Side-chain edits in a minibinder against a WXG100 protein from Segatella copri

The starting design was a 75-residue minibinder whose two helices, joined by a loop, lay along a largely helical WXG100 family type VII secretion target from Segatella copri. All structures and binding effects described here were computed, and none was measured.

Target sequence: MANDSSMLNIDMVEQFGKNIANVSAQTLEIFSRLGQQLQTVNSVWNDDNYDNFQDNFEHNIMKKIQEVSAEMELFSDYIKKQCEIQRMYKANKYR

Starting binder: MAAFAADFAATKSEITTTLETLAYKLTRPFDSVESLGDESEDIRDDIRERAKRLVGRLAEPASEAMRLLRERLER

Computed backbone of the complex, before any changes:
């Protein structure tokens, strides 16, 4: 049975946008914490292979995570603006 | 030594759990809601497609990091 769920869908999309921002912040925080743990281990780790791993992490992996996190934040803002536009359109009720 | 291995294993588990939660949270709202209004349907489809691409773009570097950590910790 169909019901009038169009207002609910805008609210769900808005919440999805907020979830993206939260997930972006959580992802960045987790990988930053991993980087700090690697620095701590580096002070006691006596192994030349550690430098190669840390370099790969900082210059490859973390850079990609930061780029995607920035795109996620822009995406979250885009979703917020689209929800505002859709609410204004619905409020005017062209019928 | 043993303490550092345990710390890395806990971090690996947390990253894995976060990525699984990400995939679920980013795609589930759209999978469970099919009756969107006409005005919002194009926006919903665009958002869903971009979200899928973002999840895929996160999974690759995260899986690489977990593979390298596993190799380092479990020799």
């Amino acid at each position: 049975m169909a019901n009038d769920s169009s207002m609910l869908n805008i609210d769900m999309v808005e919440q999805f946008g907020k979830n993206i921002a939260n997930v972006s912040a959580q992802t960045l925080e987790i990988f930053s914490r991993l980087g700090q743990q690697l620095q701590t281990v580096n002070s006691v780790w006596n192994d030349d292979n550690y430098d190669n791993f840390q370099d790969n992490f900082e210059h490859n992996i973390m850079k990609k995570i930061q780029e995607v996190s920035a795109e996620m934040e822009l995406f979250s803002d885009y979703i917020k603006k689209q929800c505002e536009i859709q609410r204004m359109y619905k409020a005017n009720k062209y019928r | 030594m043993a303490a550092f291995a345990a710390d890395f294993a806990a971090t690996k588990s947390e990253i894995t759990t976060t990525l699984e939660t990400l995939a679920y949270k980013l795609t589930r709202p759209f999978d469970s809601v099919e009756s969107l209004g006409d005005e919002s349907e194009d926006i919903r489809d665009d958002i869903r497609e971009r979200a899928k691409r973002l999840v895929g773009r996160l999974a690759e570097p995260a899986s690489e990091a977990m593979r390298l950590l596993r190799e380092r910790l479990e020799r």

The binder's first helix ran from F4, beside target V41 and V44, to F30, beside target V13 and F16. The second returned from I47, against target F16, F75 and I79, to L68 and L69, against target F53. Salt bridges flanked this hydrophobic seam: E14 paired with target R33, R57 with target E71, and R72 and R75 with target D47. Each mutant was made from the best design so far, called the template, and compared with it. Residues belong to the binder unless assigned to the target.

(1) The first mutant combined F4M, P61A and L69M. F4 had touched target V41 and V44, P61 target K64 and I65, and L69 target L34 and F53. With these edits, the target was predicted to find the binder an essentially unchanged partner. M4 kept target V44, A61 kept target I65, and M69 reached target L38 and F53. All three sites stayed nonpolar, which may explain the tolerance.

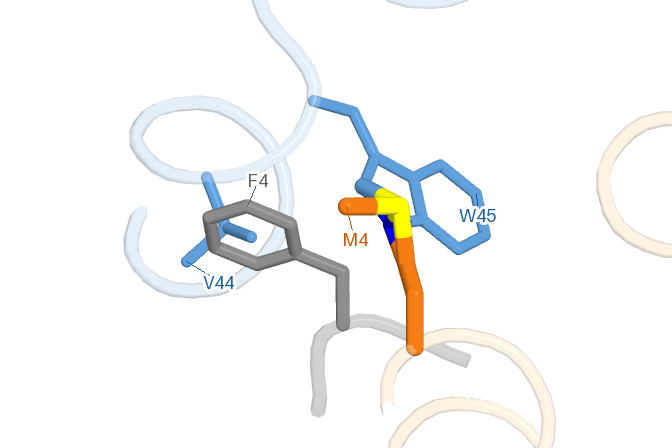
F4M near target V44 and W45, with the old binder overlaid on the new pose; old side chains are gray, new ones orange and target residues blue. In every panel, a dashed line is a polar contact in that particular model; some don't hold up in repeat predictions, and the text doesn't count them.

(2) F4L was joined by L68A and R72Q in the second helix, where L68 lay against target F53 and R72 met target D47 and Y50. The expected effect on affinity was negligible. L4 added target W45, A68 still reached target F53, and Q72 lost the salt bridge but touched target Y50 and F53. Gains and losses may have balanced.

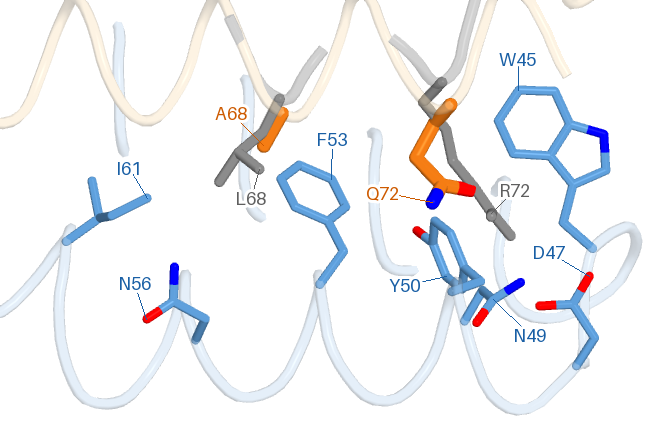
R72Q and L68A, with target W45, D47, Y50 and F53 among the residues drawn.

(3) G37P changed a loop glycine that had no consistent contact with the target. Once it was made, the binder was predicted to grip more tightly than the template. P37 touched target S6, K25 and P29 reached target V23 and F16 respectively, and R72 hydrogen-bonded to the backbone of target W45. Proline restricts backbone motion and may have steadied the loop. This mutant became the template.

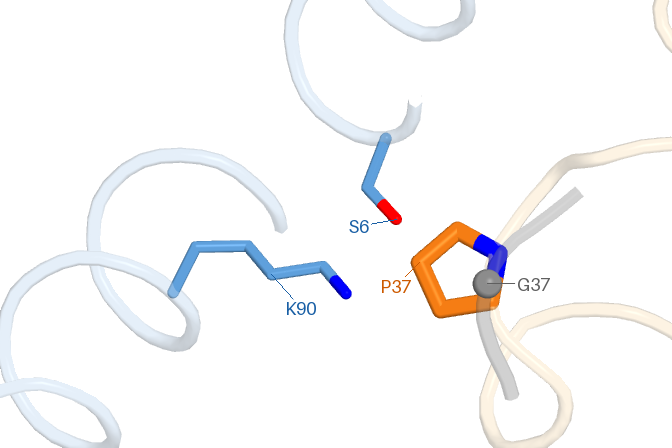
G37P beside target S6 and K90.

(4) E14K, R57K and R75P altered residues that formed salt bridges with target R33, E71 and D47, respectively. The target was predicted to find this mutant much the same partner. K57 preserved its bridge, while K14 only grazed target Q37 and P75 made no lasting contact. The two lost ion pairs may have contributed little, as is common where water competes for the charges.

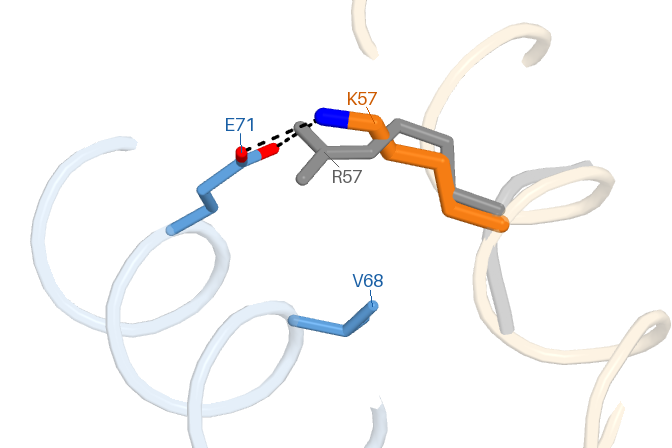
R57K beside target V68 and E71.

(5) L26I changed a first-helix leucine resting against target F16 and I20. No appreciable effect on affinity was expected. Isoleucine kept both contacts, suggesting that this hydrophobic patch accepted either branching pattern.

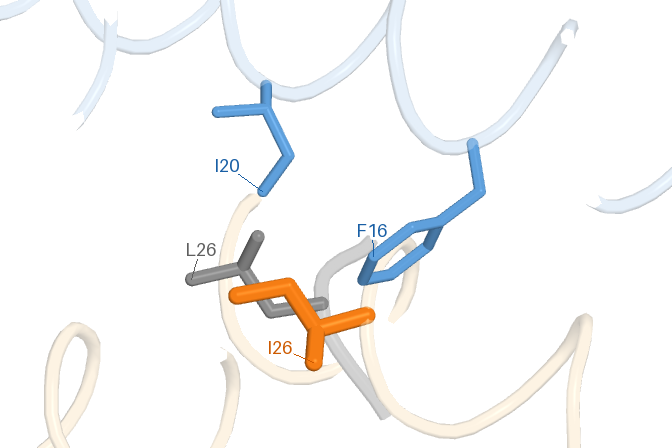
L26I beside target F16 and I20.

(6) L36N placed an amide in the loop, where leucine had touched target N9. With this edit, the modelled grip was looser than the template's. N36 held no stable contact, and the distant F4 and F8 lost target V44 and W45, respectively. Leucine's nonpolar surface probably helped seat the loop, whereas asparagine is more readily drawn into water.

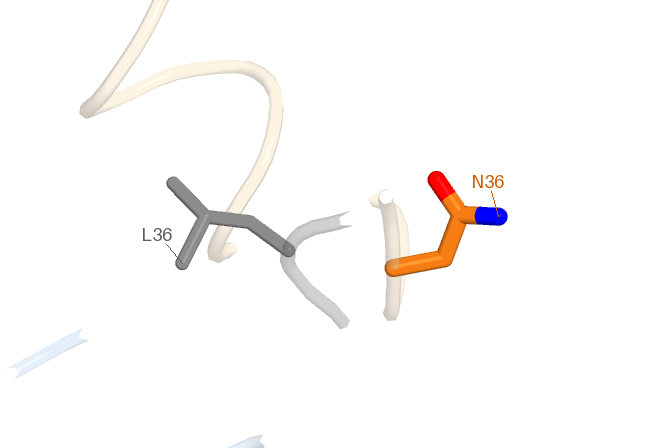
L36N, with the old binder overlaid on the new pose and no target residue close enough to be drawn.

(7) A51K lengthened a second-helix side chain facing target F16. The target was predicted to find the binder an about equally tight partner. K51 still met target F16, perhaps through its methylene groups, leaving the charged tip free to reach solvent.

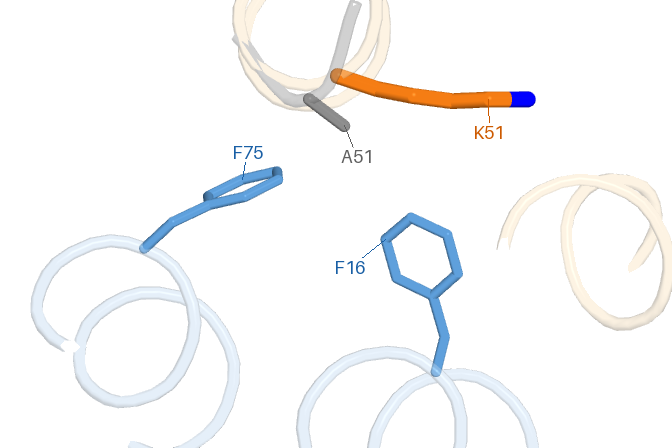
A51K beside target F16 and F75.

(8) R50F replaced a second-helix arginine that lay against target F75 and Y78. The predicted effect on affinity was detrimental. The mutant could not be placed reliably on the target, so its contacts offered no explanation. Aromatic neighbours evidently did not guarantee that a phenyl ring would suit the site.

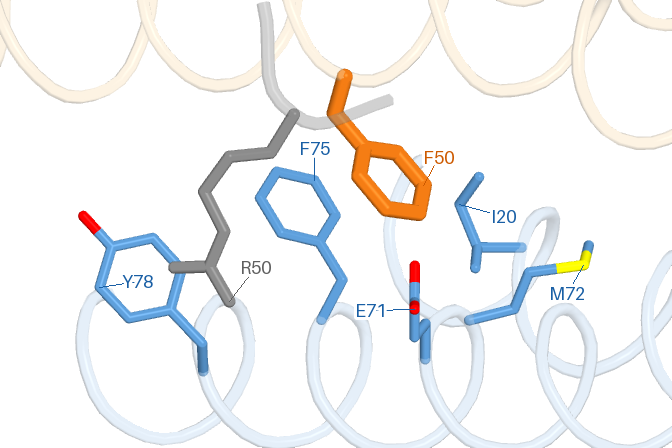
R50F among target I20, E71, M72, F75 and Y78.

(9) K25R exchanged one positive residue for another in the first helix, where lysine had touched target V23. Once it was made, the binder was expected to hold the target more loosely. R25 left target V23 and only brushed target F16 and N19. The broader guanidinium group may have fitted less well, despite carrying the same charge.

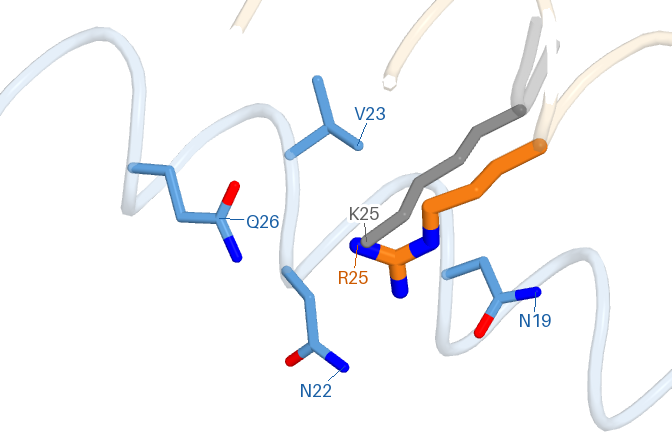
K25R near target N19, N22, V23 and Q26.

(10) I47A shortened a second-helix residue nestled among target F16, F75 and I79. The target was predicted to find this mutant a looser partner. Of those three, A47 reached only F16. A methyl group probably left empty the hydrophobic space that isoleucine had filled.

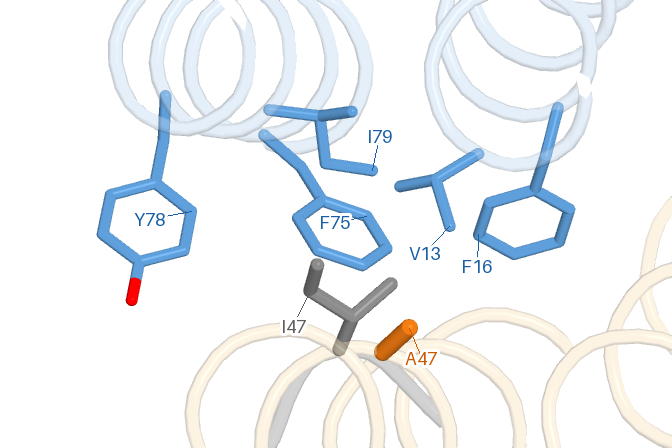
I47A among target V13, F16, F75, Y78 and I79.

(11) T11S removed a methyl group from a first-helix threonine that touched target L34 and hydrogen-bonded to target Q37. The computed effect on affinity was unfavorable. Although serine retained a hydroxyl, it lost both interactions and merely skimmed target Q37. The methyl group may have both supplied packing and oriented the hydroxyl.

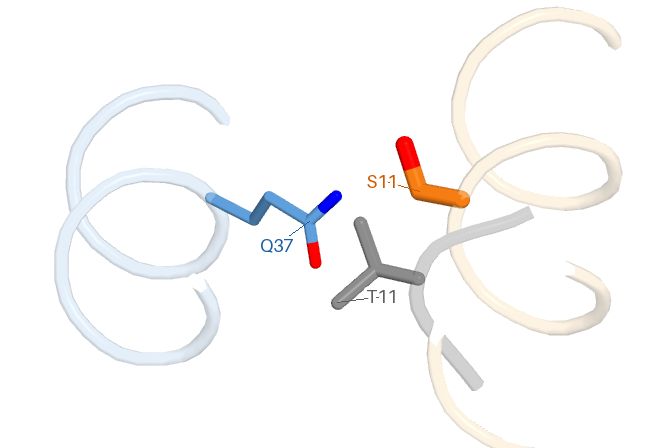
T11S near target Q37, with the old binder overlaid on the new pose.

(12) R50L put an aliphatic side chain in place of the arginine against target F75 and Y78. With this edit, the predicted grip was weaker than the template's. As with phenylalanine, no dependable binding arrangement emerged. Both replacements lacked arginine's reach and hydrogen-bond donors, which suggested, without establishing, that hydrophobicity alone was insufficient here.

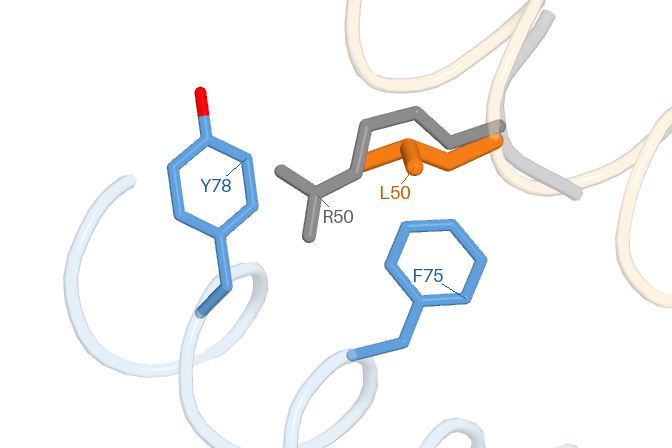
R50L beside target F75 and Y78.

(13) E39L replaced a loop glutamate that had touched target Y89. The target was predicted to find the binder a tighter partner. L39 settled against target I10, V13, Q82 and C83, and the binder moved, giving up the T11 hydrogen bond and the E14 salt bridge. Covering this partly hydrophobic patch with leucine probably outweighed those losses. The mutant became the template, now carrying G37P and E39L.

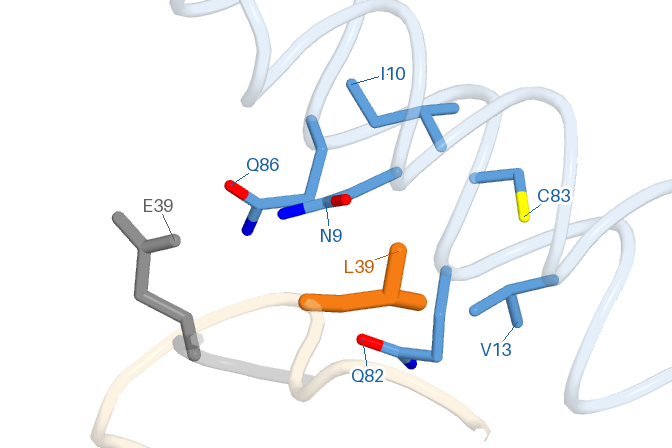
E39L among target N9, I10, V13, Q82, C83 and Q86.

(14) L36V, L58H and E64W were made together. In this template, loop residue L36 touched target F16, while in the second helix L58 touched target V68 and E64 grazed target I61. The predicted effect on affinity was severely detrimental, and the complex could not be modelled with confidence. A polar histidine in the hydrophobic seam was a plausible cause, but the shorter valine or bulky tryptophan could also have been responsible.

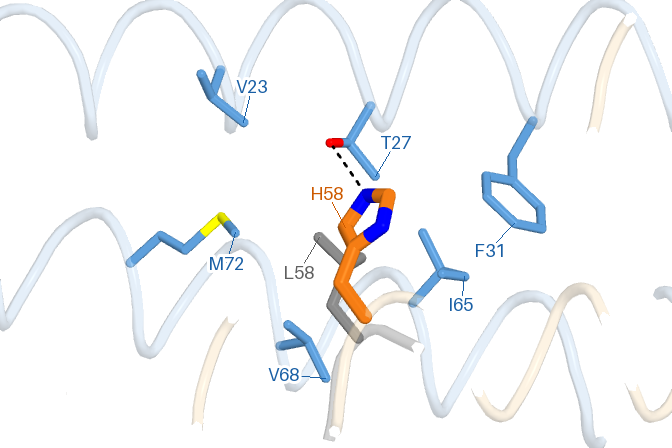
L58H among target V23, T27, F31, I65, V68 and M72.

(15) F4R introduced a charge near the binder's N-terminus, where phenylalanine had touched target V44. Once it was made, the binder was predicted to grip about as tightly as the template. R4 had no persistent partner. Together with the earlier methionine and leucine variants, this suggested that the ring contributed little in these templates.

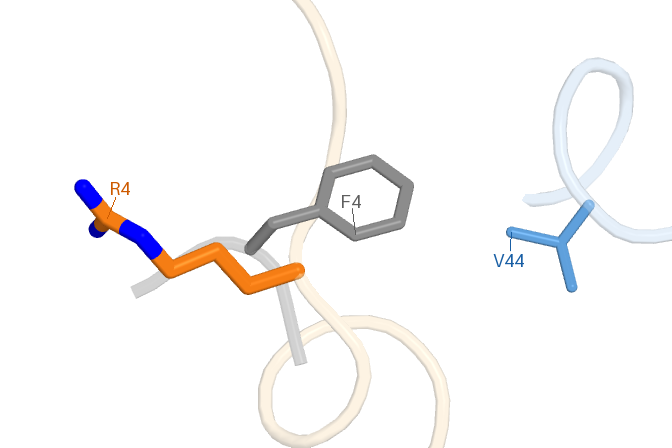
F4R near target V44.

(16) I43T, R50W and L68F all lay in the second helix. I43 had touched target Q82, R50 target F75 and Y78, and L68 target F53. With these edits, the target was predicted to find the binder a tighter partner, and the mutant became the template. The binder settled differently, with T43 still on target Q82 and F68 against target W45, Y50 and F53. W50 spanned target E71, L74, F75 and Y78 and hydrogen-bonded to that glutamate. Unlike phenylalanine or leucine, tryptophan offers a hydrogen-bond donor as well as a broad surface, which may have suited position 50. However, the template had changed since those mutants, and none of the three edits was tested alone.

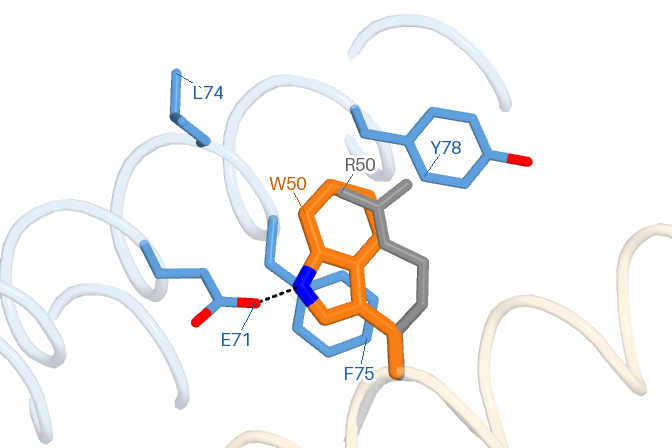
R50W beside target E71, L74, F75 and Y78.

(17) L22F and S32A in the first helix accompanied the reversion F68L. L22 had lightly touched target I20 and M72, S32 had no regular partner, and F68 lay against target W45, Y50 and F53. The expected effect on affinity was detrimental. F22 met target V23, A32 remained unengaged, and L68 touched target F53 and N56 but left the other two rings. Reduced aromatic packing was a likely contributor, though it was not isolated.

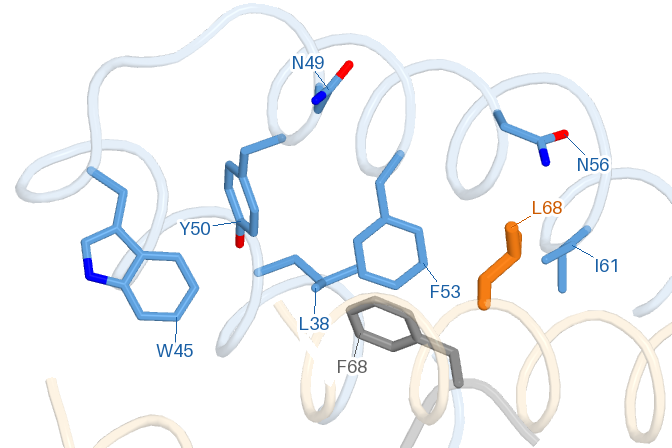
F68L, with target W45, Y50, F53 and N56 among the residues drawn.

(18) D7V changed a first-helix aspartate whose backbone hydrogen-bonded to target Q37. With this edit, the predicted grip was far looser than the template's. V7 scarcely reached target Q37, M1 lost target V44, and F8 lost target Q37 and L38. Because the lost bond involved the backbone, the effect was probably indirect: β-branched valine may have disturbed the start of the helix or its seating.

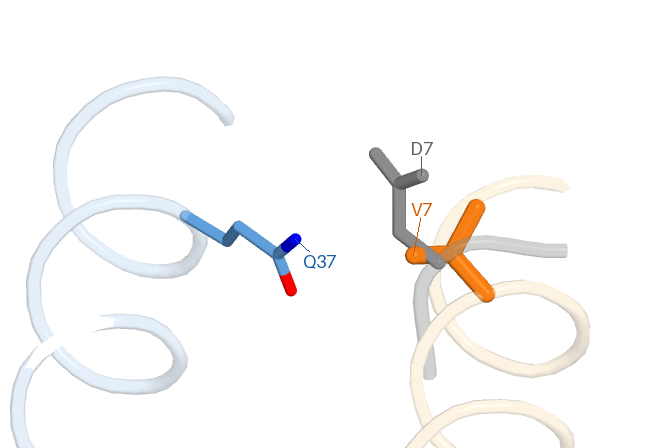
D7V near target Q37, with the old binder overlaid on the new pose.

(19) F4R and D31T in the first helix were combined with L69V in the second. F4 had touched target V41, L69 had touched target L34, and D31 had no steady partner. The target was predicted to find this mutant a looser partner. The binder shifted and lost the D7 hydrogen bond. R4 only brushed target W45, T31 stayed out of contact, and V69 met target L38 instead. Since F4R alone had been tolerated in an earlier template, the shortening of L69 was a reasonable suspect, but the edits could not be separated.

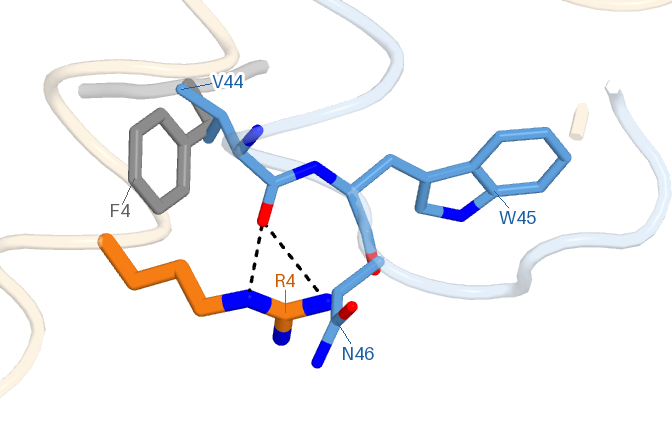
F4R near target V44, W45 and N46, with the old binder overlaid on the new pose.

The best design was mutant 16, carrying G37P, E39L, I43T, R50W and L68F. It was predicted to bind far better than the starting design, with a confidently modelled interface.

Final binder: MAAFAADFAATKSEITTTLETLAYKLTRPFDSVESLPDLSEDTRDDIREWAKRLVGRLAEPASEAMRFLRERLER

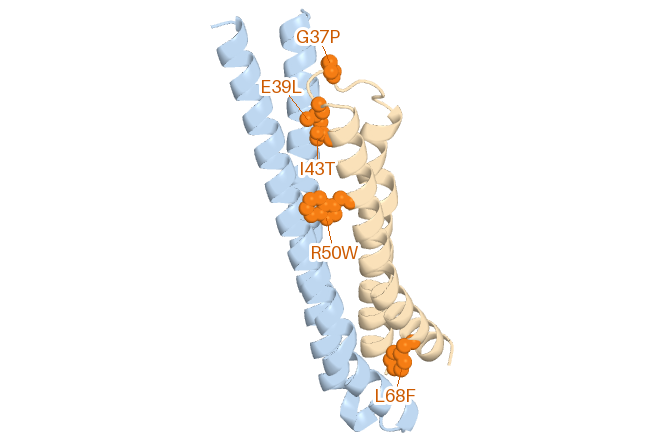
The final complex, with the target pale blue, the binder pale orange and side chains that differ from the start shown as orange spheres.

Overall, the predictions favored a well-filled hydrophobic seam: F8, I15 and L69 along target F31 to V41, L26 and F30 against target F16, and I47, L54 and L58 along target M72 and F75. Single edits supported isoleucine over alanine at 47, threonine over serine at 11, lysine over arginine at 25, and especially aspartate over valine at 7. In the loop they favored leucine at 36 and 39 and proline at 37, although P37 and L39 did not keep steady target contacts in the final model.

With less certainty, because the edits came together, the predictions favored tryptophan at 50, reaching target E71, F75 and Y78, and phenylalanine at 68, among target W45, Y50 and F53. Positions 4 and 51 and several flanking salt bridges appeared more forgiving. The changes to avoid were phenylalanine or leucine at 50, asparagine at 36, the combination of L36V, L58H and E64W, and edits that unseated D7 and T11 from target Q37.